The target is a putative helicase.

Target sequence: MEKSTMKINTKTKRIKDLEAYVDCNGLYRIIDGDAFAKLNALGYFDAPASTKYHLAYEGGLYEHSRNVADALMKFTTDNALCWQRNQSPYIVGFFHDLCKADQYKFNRDLNCWEFNDKTLYKGHGDKSLMLLSSILTLTDEEALCIRWHMGAFDEKENWNLYSSAIHKYPNVLWTHQADMYATHVMEVKK

Starting minibinder sequence: MPLSIEEAFETGDKEKIIAAYKRALEFDPGLPDNLTPQQRRIRGAARAFKALYRREIARLEKELAQ

Computed backbone of the complex, before any changes:
């Protein structure tokens, strides 16, 4: 685990950190140079995870996304989870929250991040899936893990589809568990 | 109601956040009475994140009472 007391506090270090994951885990044919360029242009390496409470600083989105990927790898090992391809926990974890890449804007006068209400696409899981599909080729399992990562916070009329997705691809539920574990266990200040 | 819930999380609207967690607790993945080992692990994972939901609700309710 790369949980040191040091944060990845520059954009260059965040990019290099993802490059190291790609190199060490055989992801280079999935997450290539074009993918890095598109992620960078989208704001993936700059965005916070929120405006005020949770990792509300430059690079917070990346930090949260890495924590979810690490949690999914831990759950995969601890629970012997089967994925359609070995790379899926990294793809799902790193990119499940891609919708946030352009969801915030930095206010230089107040030196803070604010919600960006001018985006052309709205949503969370469906927006993240749409954005990522233009960057990477995904399996059906990966797409559904990303689409449903908010779990039951999605609209109630969609809950039957969410349940069906869980039954077909159990890792859909494990993705939500990893997101909750990252948010409420790994990222909690004591 | 995706946008207003996201704005509630962003603005710290505790009453809306509590309501969202309480609604999410109502979700049942529809597991059968006779569970496979994989389904048993799914039940365990769901119980685990619902425990986190309840903890967060309790924290926010205490803050509102002050």
């Amino acid at each position: 685990m790369e949980k040191s007391t040091m944060k990845i506090n520059t954009k260059t270090k965040r990019i290099k950190d993802l490059e190291a994951y790609v190199d060490c885990n055989g992801l280079y044919r999935i997450i290539d140079g074009d993918a890095f360029a598109k992620l960078n242009a989208l704001g993936y390496f700059d965005a916070p995870a929120s405006t005020k409470y949770h990792l509300a600083y430059e690079g917070g989105l990346y930090e949260h996304s890495r924590n979810v990927a690490d949690a999914l790898m831990k759950f995969t090992t601890d629970n012997a989870l089967c994925w359609q391809r070995n790379q899926s926990p990294y793809i799902v974890g790193f990119f499940h929250d891609l919708c946030k890449a352009d969801q915030y804007k930095f206010n230089r006068d107040l030196n803070c991040w604010e919600f960006n209400d001018k985006t052309l696409y709205k949503g969370h899981g469906d927006k993240s899936l749409m954005l990522l599909s233009s960057i990477l080729t995904l399996t059906d399992e990966e797409a559904l893990c990303i689409r449903w990562h908010m779990g039951a916070f999605d609209e109630k009329e969609n809950w039957n589809l969410y349940s069906s997705a869980i039954h077909k691809y159990p890792n859909v539920l494990w993705t939500h568990q990893a997101d909750m574990y990252a948010t409420h266990v790994m990222e909690v200040k004591k | 109601m995706p946008l207003s819930i996201e704005e509630a999380f962003e603005t710290g609207d505790k009453e809306k956040i509590i309501a969202a967690y309480k609604r999410a607790l109502e979700f049942d993945p529809g597991l059968p009475d006779n569970l496979t080992p994989q389904q048993r692990r799914i039940r365990g994972a769901a119980r685990a994140f619902k425990a986190l939901y309840r903890r967060e609700i309790a924290r926010l309710e205490k803050e509102l009472a002050q």

All structures and binding effects described here, however plausible, are computed predictions rather than measurements.

## Step 1: A24Q

Following mutation of A to Q at position 24, predicted binding to the target was greatly reduced. In the parent, here the starting design, this helix 2 alanine rested against target A152 and F153. Glutamine added hydrogen bonds to the backbone of target M150 and A152, but binder Y21 and Y53 both lost contact with F153, which suggests crowding.

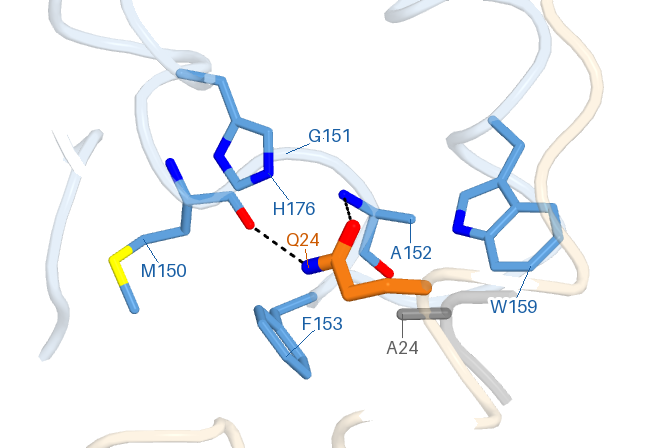
A24Q with target M150, A152 and F153, showing the old side chain in gray, the new one in orange and target residues in blue. Each close-up shows one of several predicted models, with close polar atoms joined by dashes; a bond that most other predictions lack is treated as absent in the text.

## Step 2: Y53E

Mutating Y to E at position 53 was predicted to make the binder looser than the parent. From helix 3, the tyrosine had lain against target F153 and M180 and hydrogen-bonded to H176. Glutamate made no lasting contact, probably because a short, charged side chain is ill suited to this largely nonpolar patch.

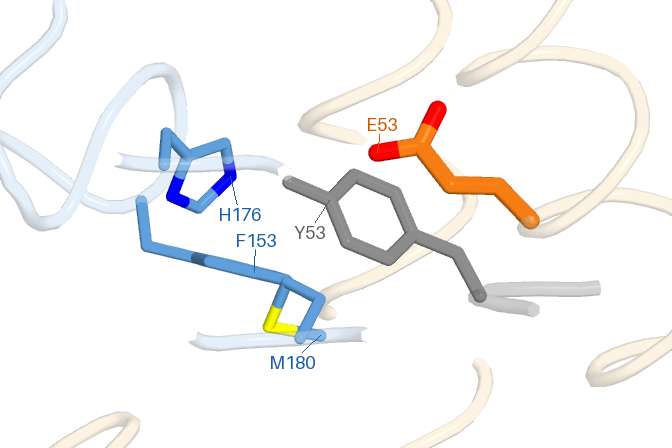
Binder Y53E with target F153, H176 and M180.

## Step 3: F27M and A48V

This step examined F to M at position 27 with A to V at position 48. Modelled binding was sharply diminished. Binder F27, in the loop after helix 2, had nestled among target A152, W159, Y162, S163 and I166; methionine missed S163 and I166. In helix 3, valine lost the alanine's contact with target Q177. This step alone could not separate the two effects.

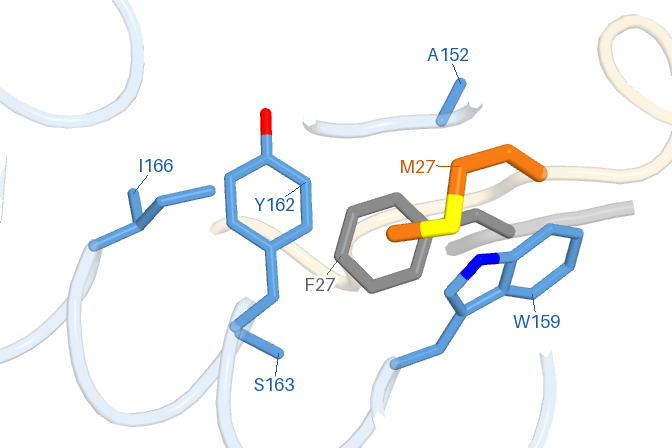
F27M with target A152, W159, Y162, S163 and I166.

## Step 4: A24I

As for A to I at position 24, the design was predicted to bind far worse. No reliable bound arrangement emerged, so there were no new contacts to interpret. Branched isoleucine may have been too bulky for the space beside target A152 and F153.

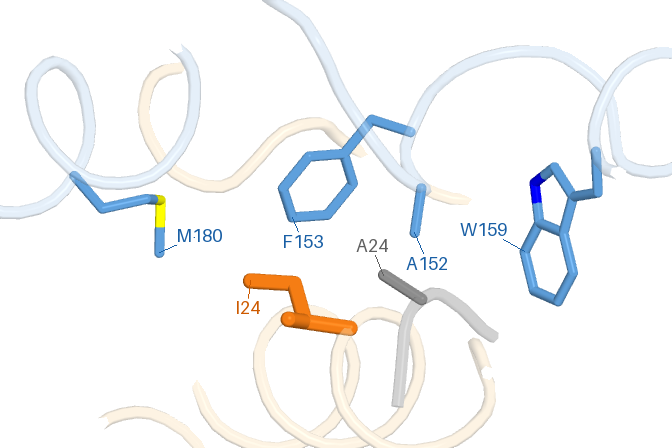
A24I with target A152, F153, W159 and M180.

## Step 5: A24L

The prediction for A to L at position 24 was that binding went steeply down. Leucine kept target F153 but lost A152, and the binder shifted, bringing its E6 near the like charge of target D97. Extra hydrophobic surface apparently could not compensate for a disturbed fit.

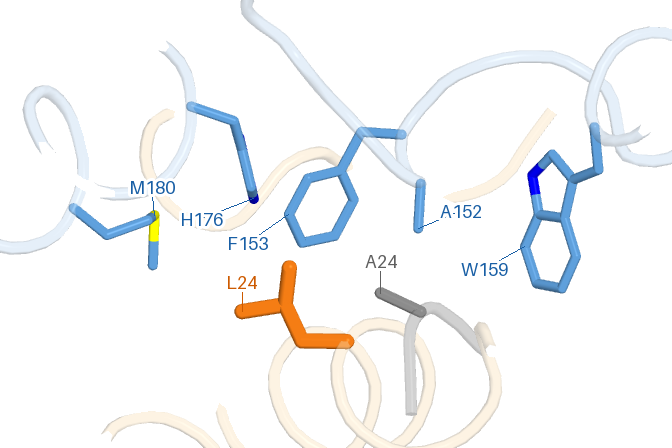
A24L with target A152, F153, W159, H176 and M180.

## Step 6: R55W

Following mutation of R to W at position 55, computed binding was reduced. The helix 3 arginine had donated a hydrogen bond to the backbone of target H184, a residue that tryptophan only grazed. The rigid ring probably could not reproduce arginine's flexible, polar reach.

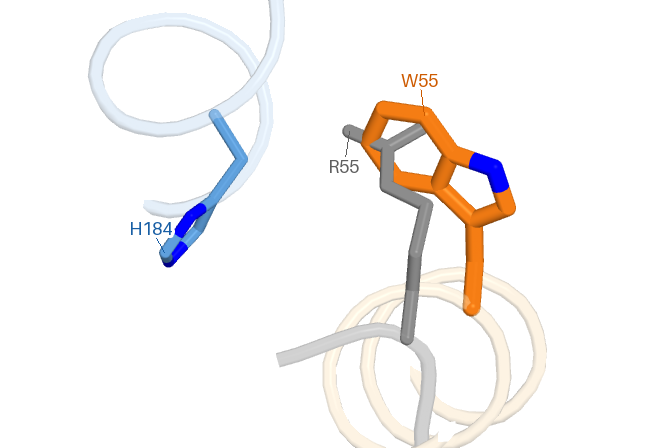
R55W with target H184.

## Step 7: A24M

Mutating A to M at position 24 gave a looser binder than the parent in the model. Methionine retained target A152 and F153, but binder Y21 and Y53 again came away from F153. Its flexible, nonpolar chain may explain why it cost less than the earlier replacements here.

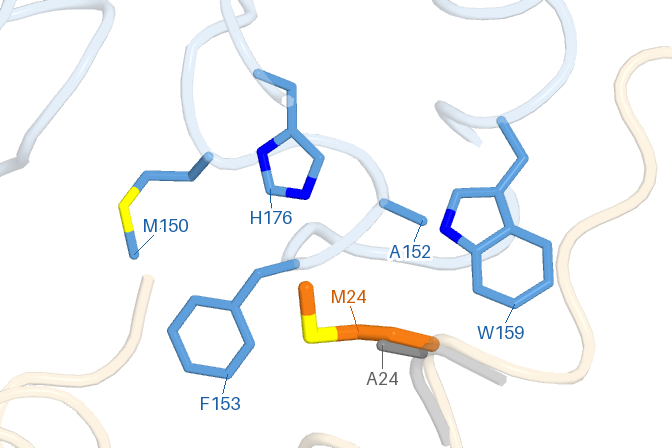
A24M with target M150, A152, F153, W159 and H176.

## Step 8: A24I and E26Q

Here A to I at position 24 was examined with E to Q at position 26. Predicted binding was greatly diminished. Isoleucine reached target H176 as well as A152 and F153, and the binder moved on the target. Further along helix 2, Q26 replaced a salt bridge to target K156 with a hydrogen bond. Since A24I alone had been very damaging, the cost of E26Q remained unclear.

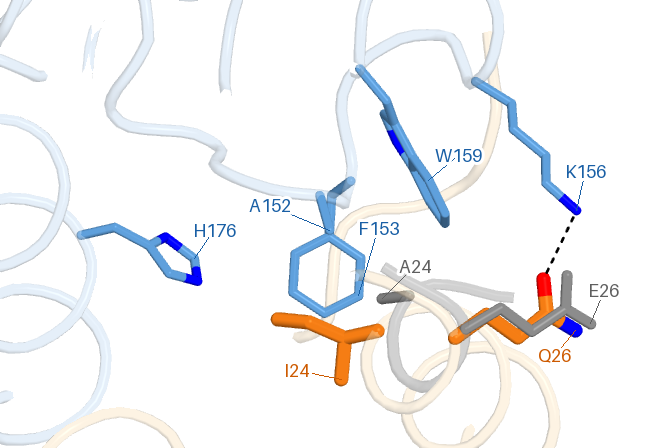
A24I and E26Q with target A152, F153, K156, W159 and H176.

## Step 9: F27M

As for F to M at position 27 on its own, the design ended up binding far worse in the model. Contact with target S163 and I166 vanished again, so this mutation sufficed for a large loss without A48V. A broad aromatic ring probably fills the site beside target W159 and Y162 better than a slender chain does.

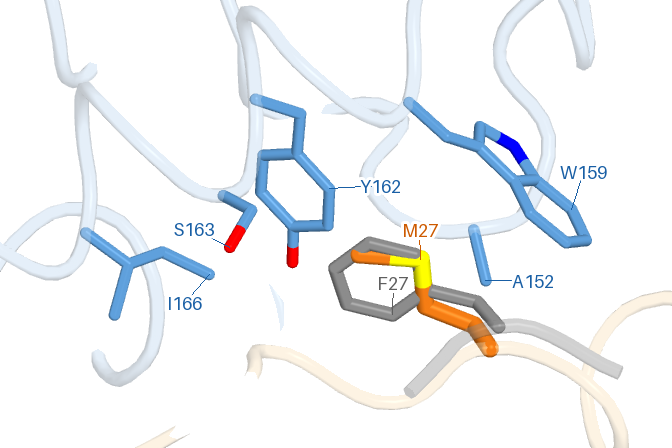
F27M with target A152, W159, Y162, S163 and I166.

## Step 10: R23Q and F49A

For R to Q at position 23 with F to A at position 49, the computed call was that binding went up. In helix 2, glutamine gave up a hydrogen bond to the backbone of target D154, stayed against K156 and gained W159. In helix 3, alanine shed the ring's contacts with target L173, H176, Q177 and M180, while its backbone hydrogen-bonded to Q177.

Removing a positive charge beside K156 may have helped, as may a closer seating of helix 3, but neither mutation was tested alone. Both were carried forward, replacing the starting design as parent.

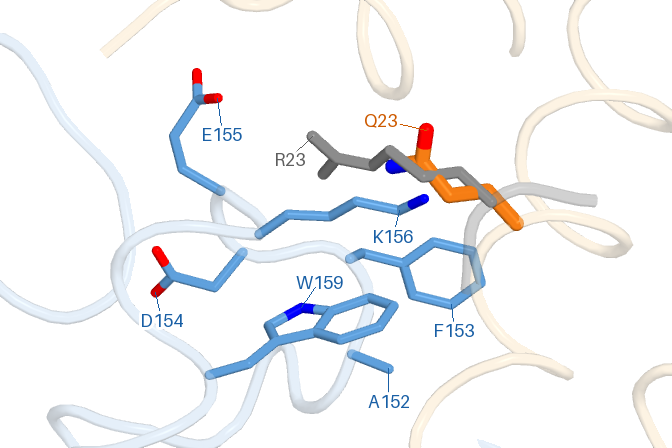
R23Q with target D154, K156 and W159.

## Step 11: M1R and F27V

Following mutation of M to R at position 1 and F to V at position 27, predicted binding was severely reduced. The complex could not be modelled with confidence. The binder's terminal M1 had made no stable contact, so losing the F27 ring was the likelier cause, though this was not isolated.

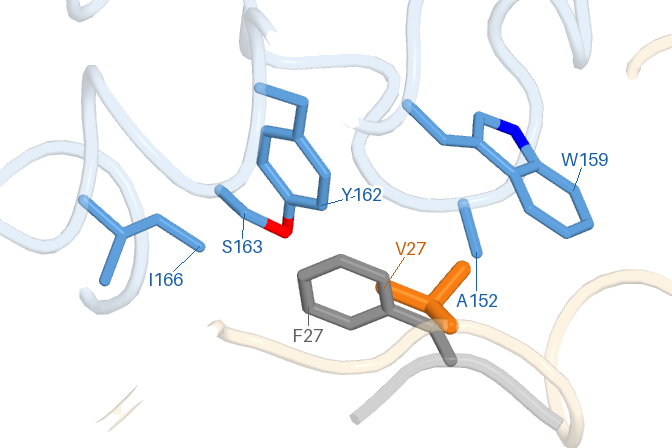
F27V with target A152, W159, Y162, S163 and I166.

## Step 12: F9Y

Mutating F to Y at position 9 was predicted to make the binder tighter than the parent. The helix 1 phenylalanine had only brushed target Y53, whereas tyrosine settled against it. Tyrosine keeps the ring and adds a polar tip, and its fuller contact seemingly outweighed a lost hydrogen bond between binder E10 and target Y104. This design became the parent.

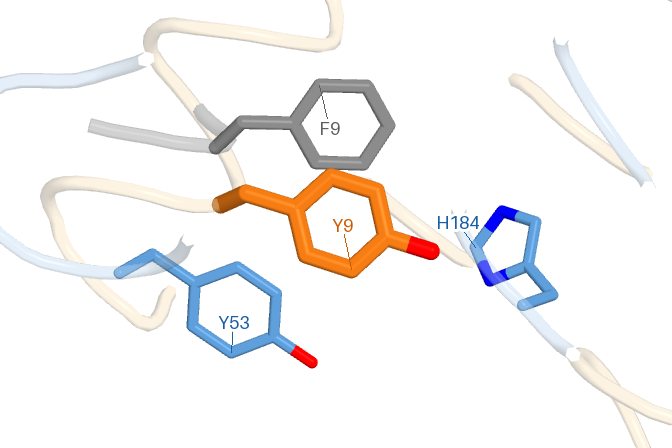
F9Y with target Y53 and H184.

## Step 13: I42Y and A45Y

This step examined I to Y at position 42 with A to Y at position 45. Computed binding was strongly diminished. Binder Y42 kept target P170 but traded I166 and H167 for L173 and W174, while binder Y45 kept W174 and traded L173 for F75 and Q177. Nearby, binder Q38 and R41 lost hydrogen bonds to the target backbone, suggesting that the added bulk unseated this part of helix 3.

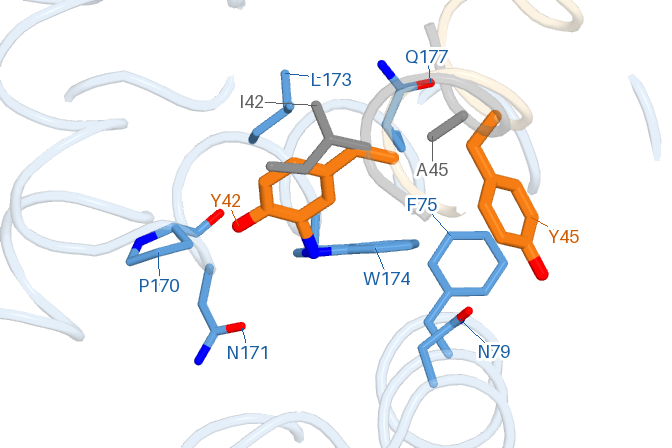
I42Y and A45Y with target F75, P170, L173, W174 and Q177, with the old binder laid onto the new pose.

## Step 14: I5V and F27M

As for I to V at position 5 with F to M at position 27, the design was predicted to bind much worse. Valine preserved the helix 1 contact with target F153. Methionine lost target I166, and the backbone of binder G30 no longer bonded to target H167. Given step 9, F27M was the probable cause.

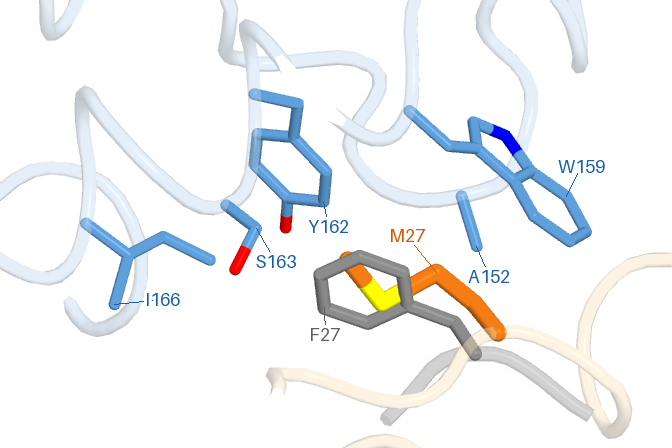
F27M with target A152, W159, Y162, S163 and I166.

## Step 15: L52F and R55E

The prediction for L to F at position 52 with R to E at position 55 was that binding went down. In helix 3, phenylalanine spread beyond target M180 and Y181 to Q177, H184 and V185. However, glutamate lost arginine's bond to the H184 backbone, and binder Y21 lost its contacts with M180 and H184. A wider footprint at one position did not guarantee a better interface.

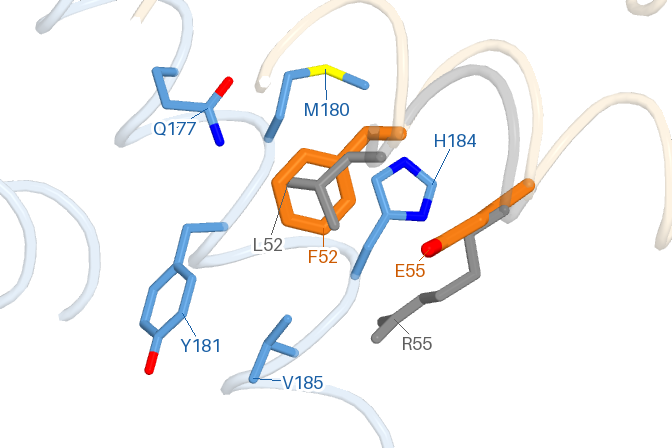
L52F and R55E with target Q177, M180, Y181, H184 and V185.

## Step 16: E10Q and R55H

Following mutation of E to Q at position 10 and R to H at position 55, modelled binding was reduced. In helix 1, glutamine still hydrogen-bonded to target T51, but lost the bond to its backbone and the packing against T51 and F115. Histidine, shorter than arginine, did not hold target H184. Either mutation could have contributed.

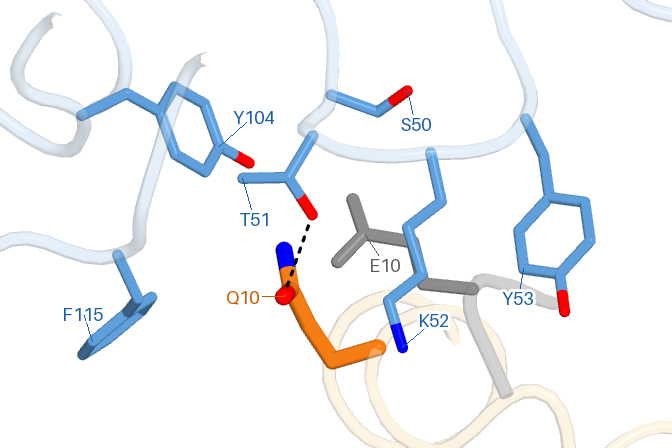
E10Q with target S50, T51, Y104 and F115.

## Step 17: Q23L

Mutating Q to L at position 23 left predicted binding about where it was, neither clearly tighter nor looser. Both side chains leaned on target W159, which suggests that this contact did not need glutamine's amide. The parent was retained.

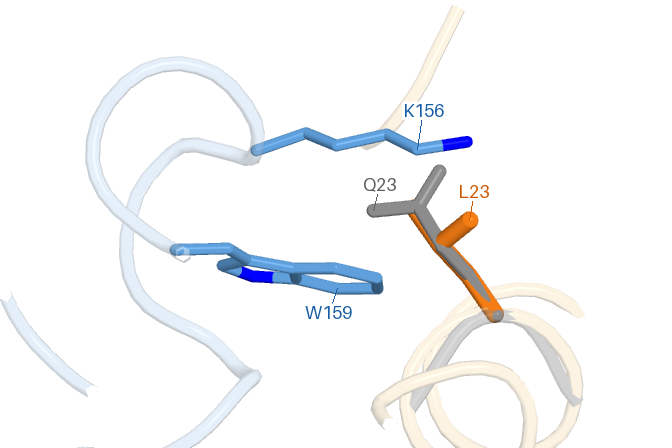
Q23L with target K156 and W159.

## The resulting design

The best design came from step 12 and carried F9Y, R23Q and F49A. It was predicted to bind far better than the starting design, with a confidently modelled interface.

Final sequence: MPLSIEEAYETGDKEKIIAAYKQALEFDPGLPDNLTPQQRRIRGAARAAKALYRREIARLEKELAQ

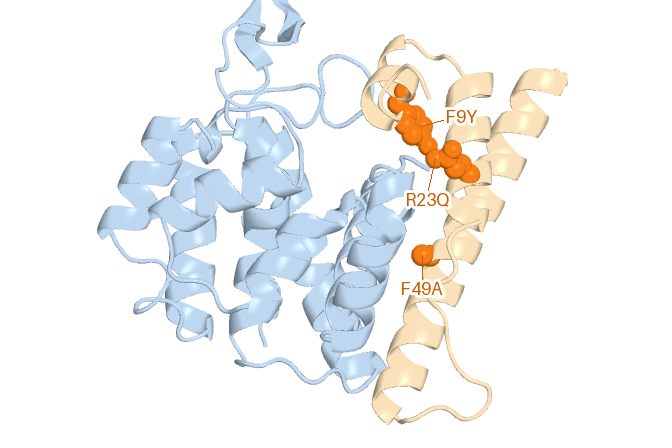
The whole final complex, with the target in pale blue, the binder in pale orange and the side chains changed by F9Y, R23Q and F49A as orange spheres.

## What this target wants

The predictions favored a small residue at binder position 24 and an aromatic ring at position 27. Alanine fitted against target A152 and F153 better than any larger residue tried, and phenylalanine suited the site around target W159, Y162 and I166 far better than methionine.

They also favored tyrosine at position 9 against target Y53, tyrosine at position 53 against target F153, H176 and M180, and arginine at position 55 for the backbone of target H184. Neutral glutamine or leucine at position 23 did well alongside alanine at position 49. Keeping binder E10, E26, I42 and A45 looked prudent, although the evidence came only from paired mutations.

The predictions argued against enlarging position 24, removing the ring at 27, placing an acid at 53 or putting tyrosines at both 42 and 45. New contacts from larger side chains often came at the expense of those their neighbors already made.